The binder covers a surface of a MarR-family DNA-binding transcriptional regulator from Actinomycetes, made up of a helix, the loop that follows it and parts of neighbouring helices.

Target sequence: MLDDRPFHAMRLVLREHGIRWQRALPDLTKPQYAVLAALAEATELEQNLLVEAAASTKATLADLLARLEAQGVVERRTEPRDRRRRFVSLTDKGREIYAAARPRADAVSETFLRELEPDDRRELTRLLSLMVDSRGR

Starting design, a 70-residue minibinder: SAMARVVEAMLETDDDEEIEAFLAGLTDEDKEELRKNIENNWGDDKAAKFVAAAGSPKELLAFFNDLFLQ

Co-folded model of the target and the binder:
Amino acid sequence: MLDDRPFHAMRLVLREHGIRWQRALPDLTKPQYAVLAALAEATELEQNLLVEAAASTKATLADLLARLEAQGVVERRTEPRDRRRRFVSLTDKGREIYAAARPRADAVSETFLRELEPDDRRELTRLLSLMVDSRGR
Amino acid sequence: SAMARVVEAMLETDDDEEIEAFLAGLTDEDKEELRKNIENNWGDDKAAKFVAAAGSPKELLAFFNDLFLQ
């Protein structure tokens, strides 16, 4: 119980964040949004680089990308000389969905962050990153 | 929509029993609407887990808590 106080608090925050996400963005899951955000910054990305962005497994990412492709949100191509290398890019529809989603996603984040002073926000990010990096991720 | 009603019920209260009571009131039509939505947004495996949980308000609450965490 006491050993789990920070993780209990994280669980509560993430639960409410997820519920508010669903209200704000009912047609776009958080992993899908993370993929769109990563692709919006690039012309295309190799599919393996999206695993970290989606905080996912290779199999789960492949399923997610197949759904986005079926919806016309992303396109995939295979490297001609190495079929294990797949590349993903946003379609025009995908760019529009991302542009519309971004302010709503930011607003969900601000629901939780606006109560934190700027120094505390930076410190929170630093501490979480330290925990992630210490696990070799 | 049924999903919108689930979301609002879970935001209105932290009391599991109140949320479970709401979930117990979902009709078969509500549950089919939810299944299709879950399949569309999270895929077939998540939709199957929803169906397996659909007969128990406690299991449904656990399912939605998990779903919204991811």

All structures and effects described here are computed for the binding interface, and none is measured. Each design is made from the current lead and compared with it.

## Design 1

What does p.Gln70Leu do at the binder's flexible tail?

Prediction: Computed binding is about level, so the starting design remains the lead. Gln70 only grazes target Lys30 and Pro31. Leu70 hydrogen-bonds to Lys30, but through its backbone, which needs no particular side chain.

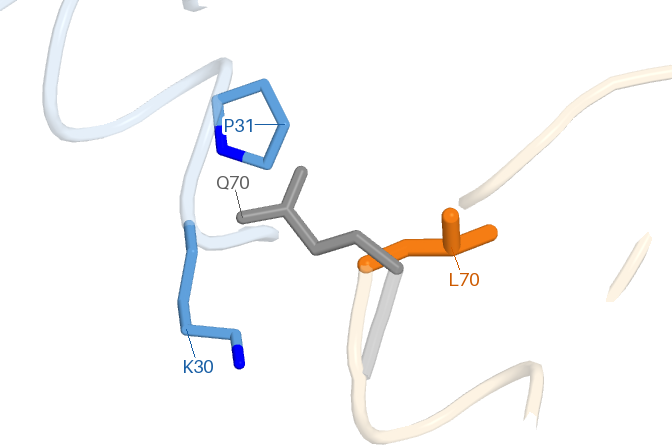
p.Gln70Leu beside target Lys30 and Pro31, with the old side chain gray, the new one orange and target residues blue. Here and below, any dashes link polar atoms that lie close in one sampled model; only those that persist from model to model count as bonds in the text.

## Design 2

How do p.Leu11Phe in helix 1, p.Glu39Ala in helix 3 and p.Phe68Gln in helix 5 fare together?

Prediction: The predicted effect is negative. Phe11 keeps the leucine's target partners, Ile19, Arg20 and Arg23, and position 39 stays marginal. Gln68 still lies against target Gly18 and Ile19, adding hydrogen bonds to Gln22 and the Ile19 backbone, while binder Met3 loses Gln22. Giving up the ring's nonpolar surface may be costly, but no swap is isolated.

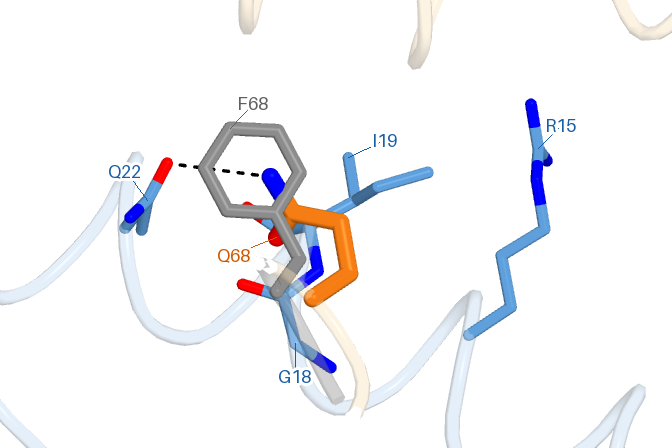
p.Phe68Gln with target Arg15, Gly18, Ile19 and Gln22.

## Design 3

What follows from p.Leu11Thr in helix 1?

Prediction: Computed binding drops sharply, and the binder cannot be placed reliably. Leu11 rests against target Ile19, Arg20 and Arg23. Threonine is shorter, more polar and less suited to a helix, so it probably cannot fill that space.

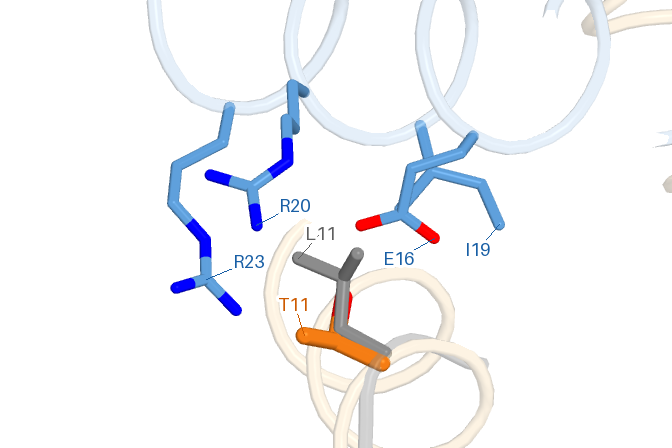
p.Leu11Thr with target Glu16, Ile19, Arg20 and Arg23.

## Design 4

How does the complex respond to p.Glu8Asn in helix 1?

Prediction: Computed binding goes down. Glu8 forms a salt bridge with target Arg23, whereas the shorter, neutral asparagine hardly reaches it. Losing that charge pair is the likely cost.

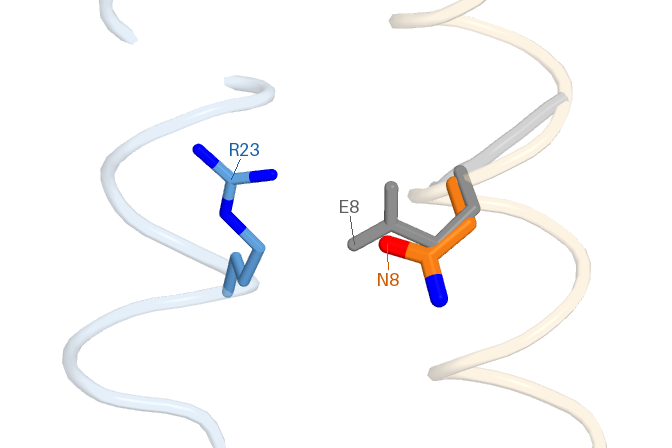
p.Glu8Asn with target Arg23.

## Design 5

What happens with p.Ile19Tyr in the binder's helix 2?

Prediction: The swap has a negative predicted effect. The isoleucine brushes target Arg15, and the tyrosine finds no lasting partner. Binder Val7 loses target Ile19, while binder Leu69 gains Arg15. The larger ring may disturb the binder's own packing, though the contacts leave this open.

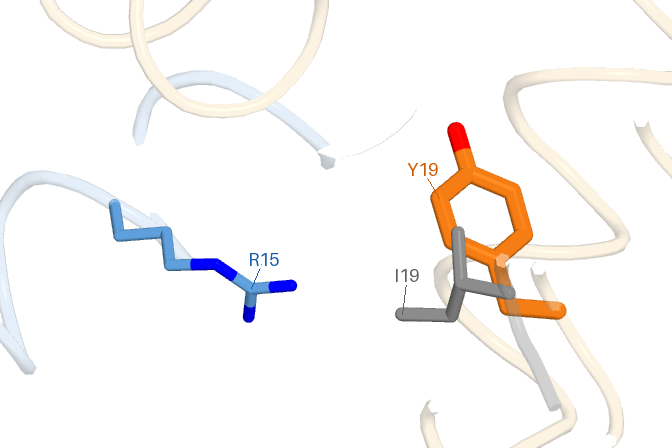
Binder swap p.Ile19Tyr with target Arg15.

## Design 6

What comes of p.Gly43Glu in the loop after helix 3?

Prediction: The predicted effect is neutral, and the lead is unchanged. Gly43 only skims target Arg67, while Glu43 lies against Asp63, Leu64 and Arg67. Binder Asp44 gains a hydrogen bond to target Thr60 but approaches the like-charged Asp63, and binder Asn41 loses its bond to target Pro26. Gains and losses may cancel.

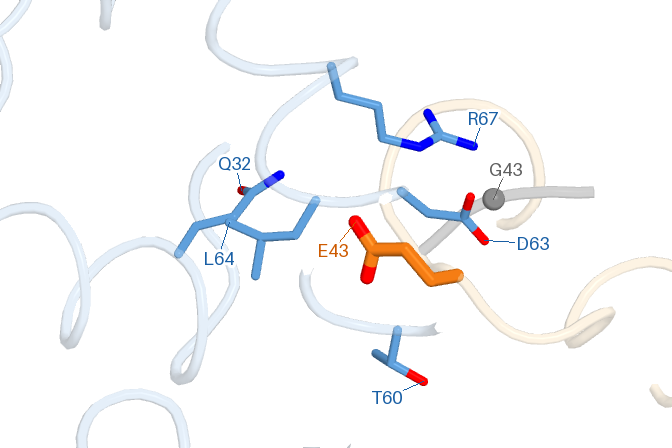
p.Gly43Glu with target Gln32, Thr60, Asp63, Leu64 and Arg67.

## Design 7

What results from combining p.Val7Phe in helix 1, p.Trp42Tyr in helix 3 and p.Asn65Leu in helix 5?

Prediction: The predicted effect is strongly negative, with no dependable binding arrangement. In the lead, Val7 meets target Ile19, Gln22 and Arg23, Trp42 rests on target Thr29, and Asn65 hydrogen-bonds to target Arg15. The swaps add bulk, shrink a ring and remove a polar group, and this design cannot separate their effects.

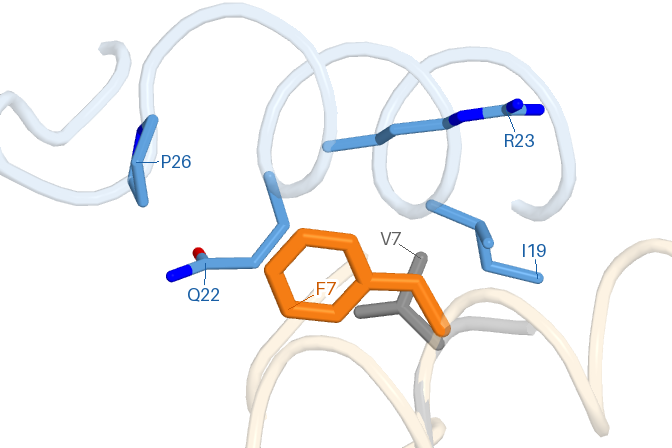
p.Val7Phe with target Ile19, Gln22, Arg23 and Pro26.

## Design 8

How does p.Phe68Thr in helix 5 play out?

Prediction: Computed binding falls steeply, and the binder's position becomes uncertain. The Phe68 ring covers target Gly18, Ile19 and Gln22. Glycine has no side chain and leaves room for a broad ring, which threonine is probably too small to replace.

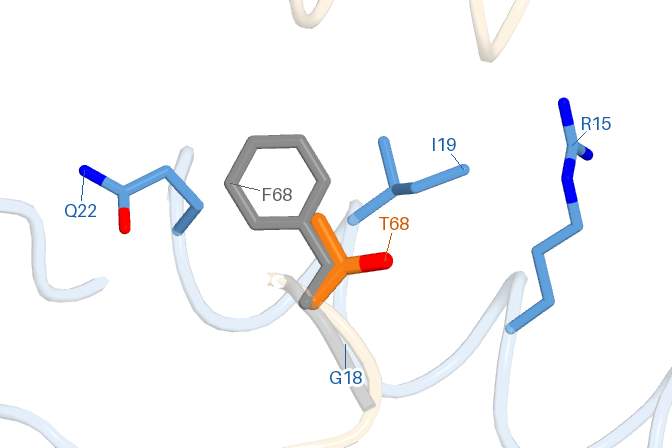
p.Phe68Thr with target Arg15, Gly18, Ile19 and Gln22.

## Design 9

What does p.Leu69Phe do at the end of helix 5?

Prediction: Computed binding goes down. Both side chains touch target Leu14, and Phe69 adds a backbone hydrogen bond to target Lys30. The contacts do not explain the decline.

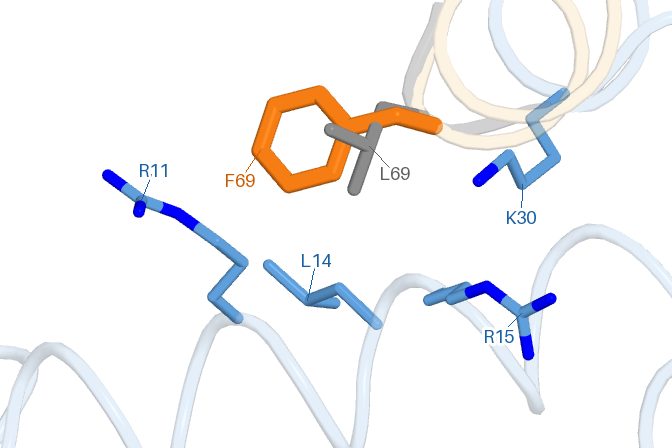
p.Leu69Phe with target Arg11, Leu14, Arg15 and Lys30.

## Design 10

What is the effect of p.Asn41Lys in helix 3?

Prediction: Computed binding goes up, and this design becomes the current lead. Asn41 hydrogen-bonds only to the backbone of target Pro26. Lys41 stretches along the target loop from Pro26 to Thr29, bonding to Gln22 and the backbones of Leu25, Pro26 and Leu28. Backbone carbonyl oxygens carry partial negative charge, so a long side chain with a positive tip probably suits them. Binder Trp42 also gains target Gln22, while Val7 loses target Ile19.

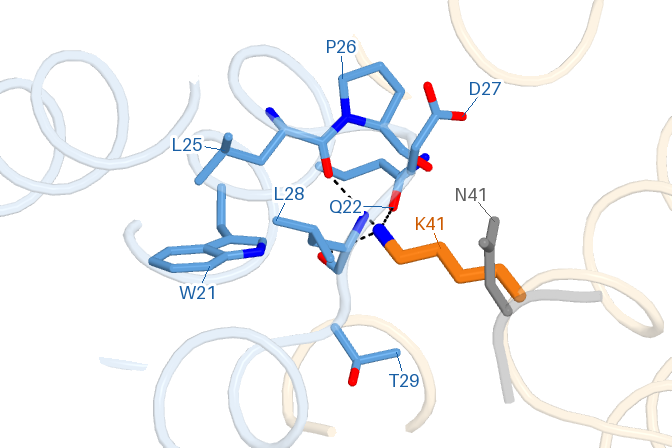
p.Asn41Lys with target Trp21, Gln22 and the loop from Leu25 to Thr29.

## Design 11

How does p.Met10Phe in helix 1 compare?

Prediction: Here the predicted effect is negative. Methionine and phenylalanine both lie against target Ile19, so the contact pattern offers no explanation. A flexible chain may simply fit better than a rigid ring.

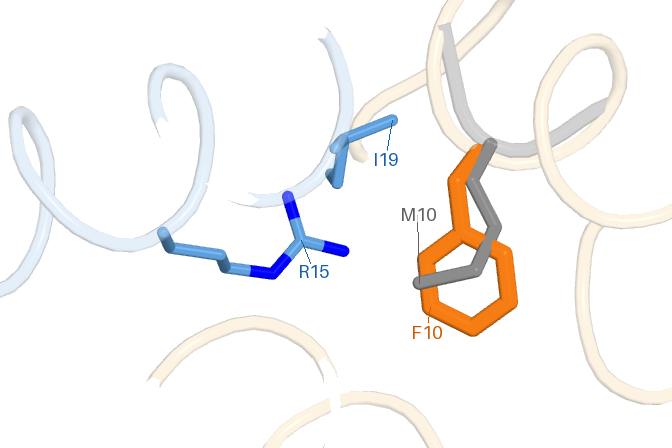
p.Met10Phe with target Arg15 and Ile19.

## Design 12

What does p.Val7Phe in helix 1 do alone?

Prediction: Computed binding plunges, leaving no trustworthy model of the complex. Val7 sits against target Gln22 and Arg23, where a ring probably has too little room. This swap could by itself account for the result of design 7, although the lead has since changed.

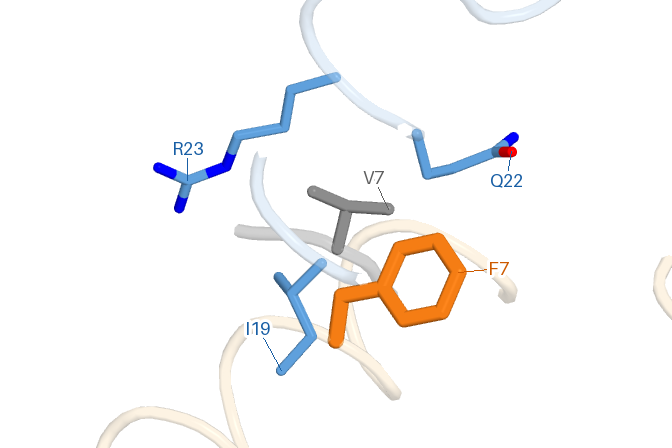
p.Val7Phe with target Ile19, Gln22 and Arg23.

## Design 13

And what about p.Val7Ser at the same site?

Prediction: The predicted effect is again strongly negative, and the binder has no well-defined placement. Serine lacks the methyl groups that valine sets against target Gln22 and Arg23. Taken with the phenylalanine result, this suggests the site needs a compact nonpolar side chain.

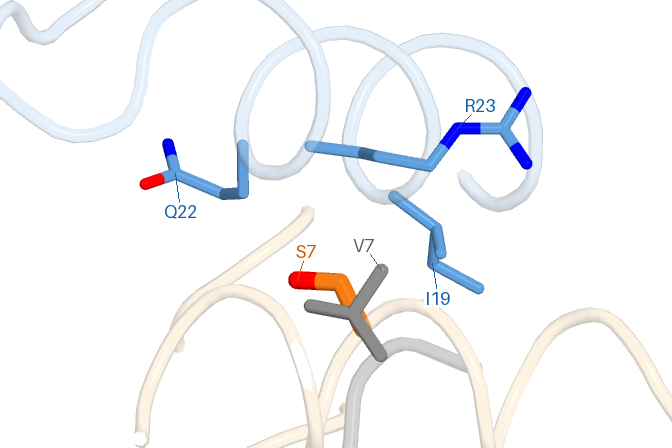
p.Val7Ser with target Ile19, Gln22 and Arg23.

## Design 14

What follows from p.Glu39Arg in helix 3?

Prediction: The predicted effect is positive, so Arg39 joins Lys41 in the current lead. Glu39 has no persistent target partner, and Arg39 merely grazes target Arg67. Binder Val7 regains target Ile19, while Phe68 loses its backbone bond to target Lys30. Direct contacts do not explain the gain, which may be indirect.

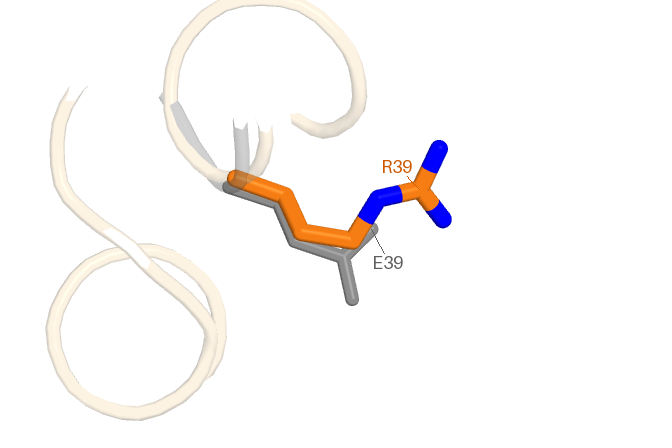
p.Glu39Arg, with no target residue near enough to draw.

## Design 15

How does p.Glu29Asp in helix 3 fare?

Prediction: Computed binding is essentially unchanged, and the swap is not kept. Neither side chain engages the target consistently, and the charge is preserved, so the interface probably feels little difference.

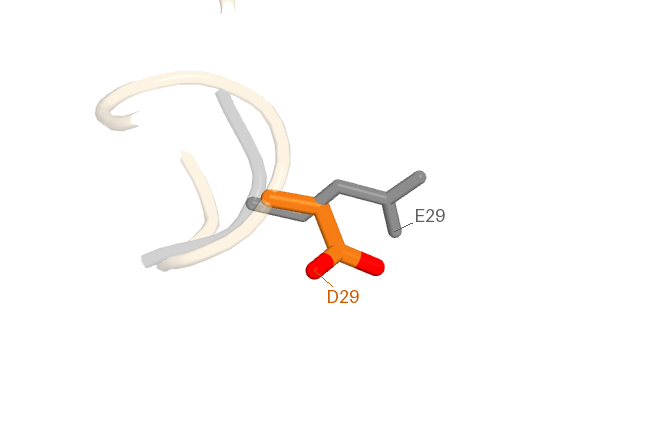
p.Glu29Asp, with no target residue close enough to show.

## Design 16

What happens with p.Lys41Glu in helix 3?

Prediction: Computed binding goes down heavily. The lysine's hydrogen bonds to target Gln22 and the loop backbone disappear, and Glu41 is left against target Asp27, which shares its charge. A carboxylate cannot donate hydrogen bonds to carbonyls, and repulsion probably adds to the cost.

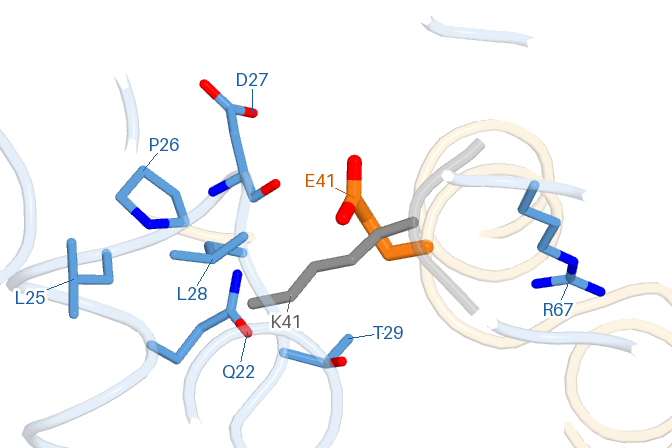
p.Lys41Glu with target Gln22, Leu25 to Thr29, and Arg67.

## Design 17

What do p.Glu29Asp in helix 3, p.Gly43Asp in the following loop and p.Asn65Arg in helix 5 do together?

Prediction: Computed binding rises, and all three swaps enter the current lead. Asp29 remains out of contact, and Asp43, like the glycine, only skims target Arg67. Arg65 trades the asparagine's hydrogen bond to target Arg15 for packing against it. Arginines can stack despite their like charges, which may help here. Binder Phe68 also recovers its bond to target Lys30, though Val7, Lys41 and Trp42 shed some packing. Asp29 is neutral alone, but no single swap can be credited.

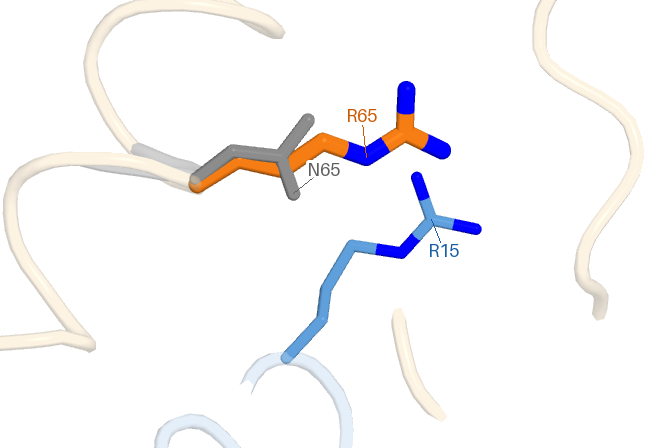
p.Asn65Arg with target Arg15.

## Design 18

How does p.Lys41Glu in helix 3 behave in this background?

Prediction: The predicted effect is severely negative, and this time no reliable complex emerges. In the lead, Lys41 still bonds to target Gln22 and the backbones of Leu25, Pro26 and Leu28. Glutamate presumably mismatches those oxygens, as in design 16.

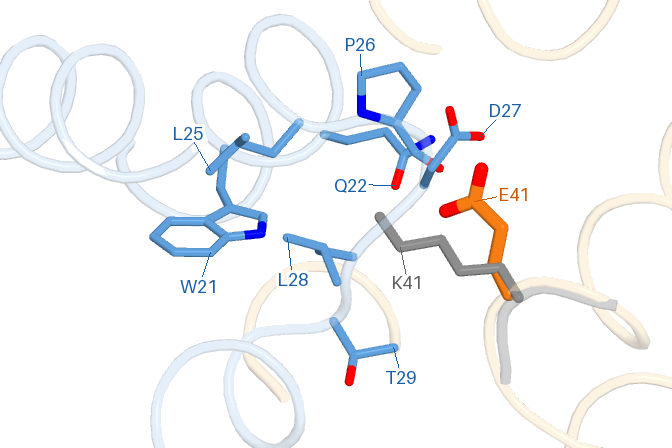
p.Lys41Glu laid onto the earlier design's pose, with target Trp21, Gln22 and Leu25 to Thr29.

## What the target wants

Design 17 is the best overall, carrying p.Glu29Asp, p.Glu39Arg, p.Asn41Lys, p.Gly43Asp and p.Asn65Arg. Its predicted binding is far better than the start's, and its interface is modelled with confidence.

Final sequence: SAMARVVEAMLETDDDEEIEAFLAGLTDDDKEELRKNIRNKWDDDKAAKFVAAAGSPKELLAFFRDLFLQ

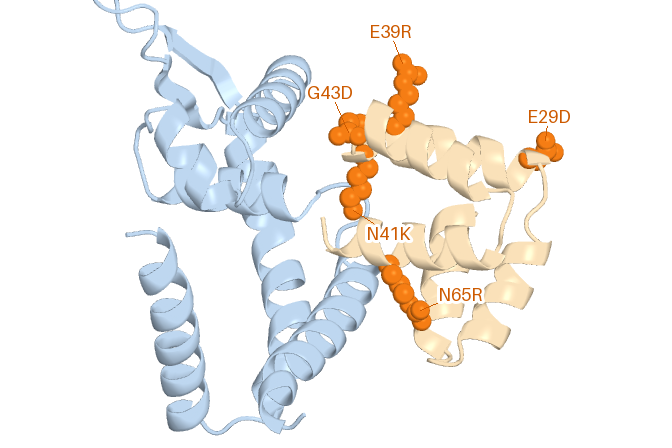
The final complex, with the target pale blue, the binder pale orange and side chains that differ from the start as orange spheres.

Along the target helix from Leu14 to Arg23, the predictions favor closely fitted nonpolar side chains on the binder: compact Val7, flexible Met10, Leu11, the broad ring of Phe68, and Leu69. They also favor an acid at binder position 8 to pair with target Arg23.

At the target loop from Leu25 to Thr29, they favor a long, positively charged hydrogen-bond donor, binder Lys41, with Trp42 alongside. Binder Arg39 is favored for unclear reasons, while Asp43 and Arg65 are supported only in combination. Binder positions 29, 43 and 70 appear tolerant of the few swaps tried.

The predictions argue most strongly against glutamate at binder position 41, phenylalanine or serine at 7, and threonine at 11 or 68. They also disfavor asparagine at 8 and aromatic rings at 10, 19 and 69.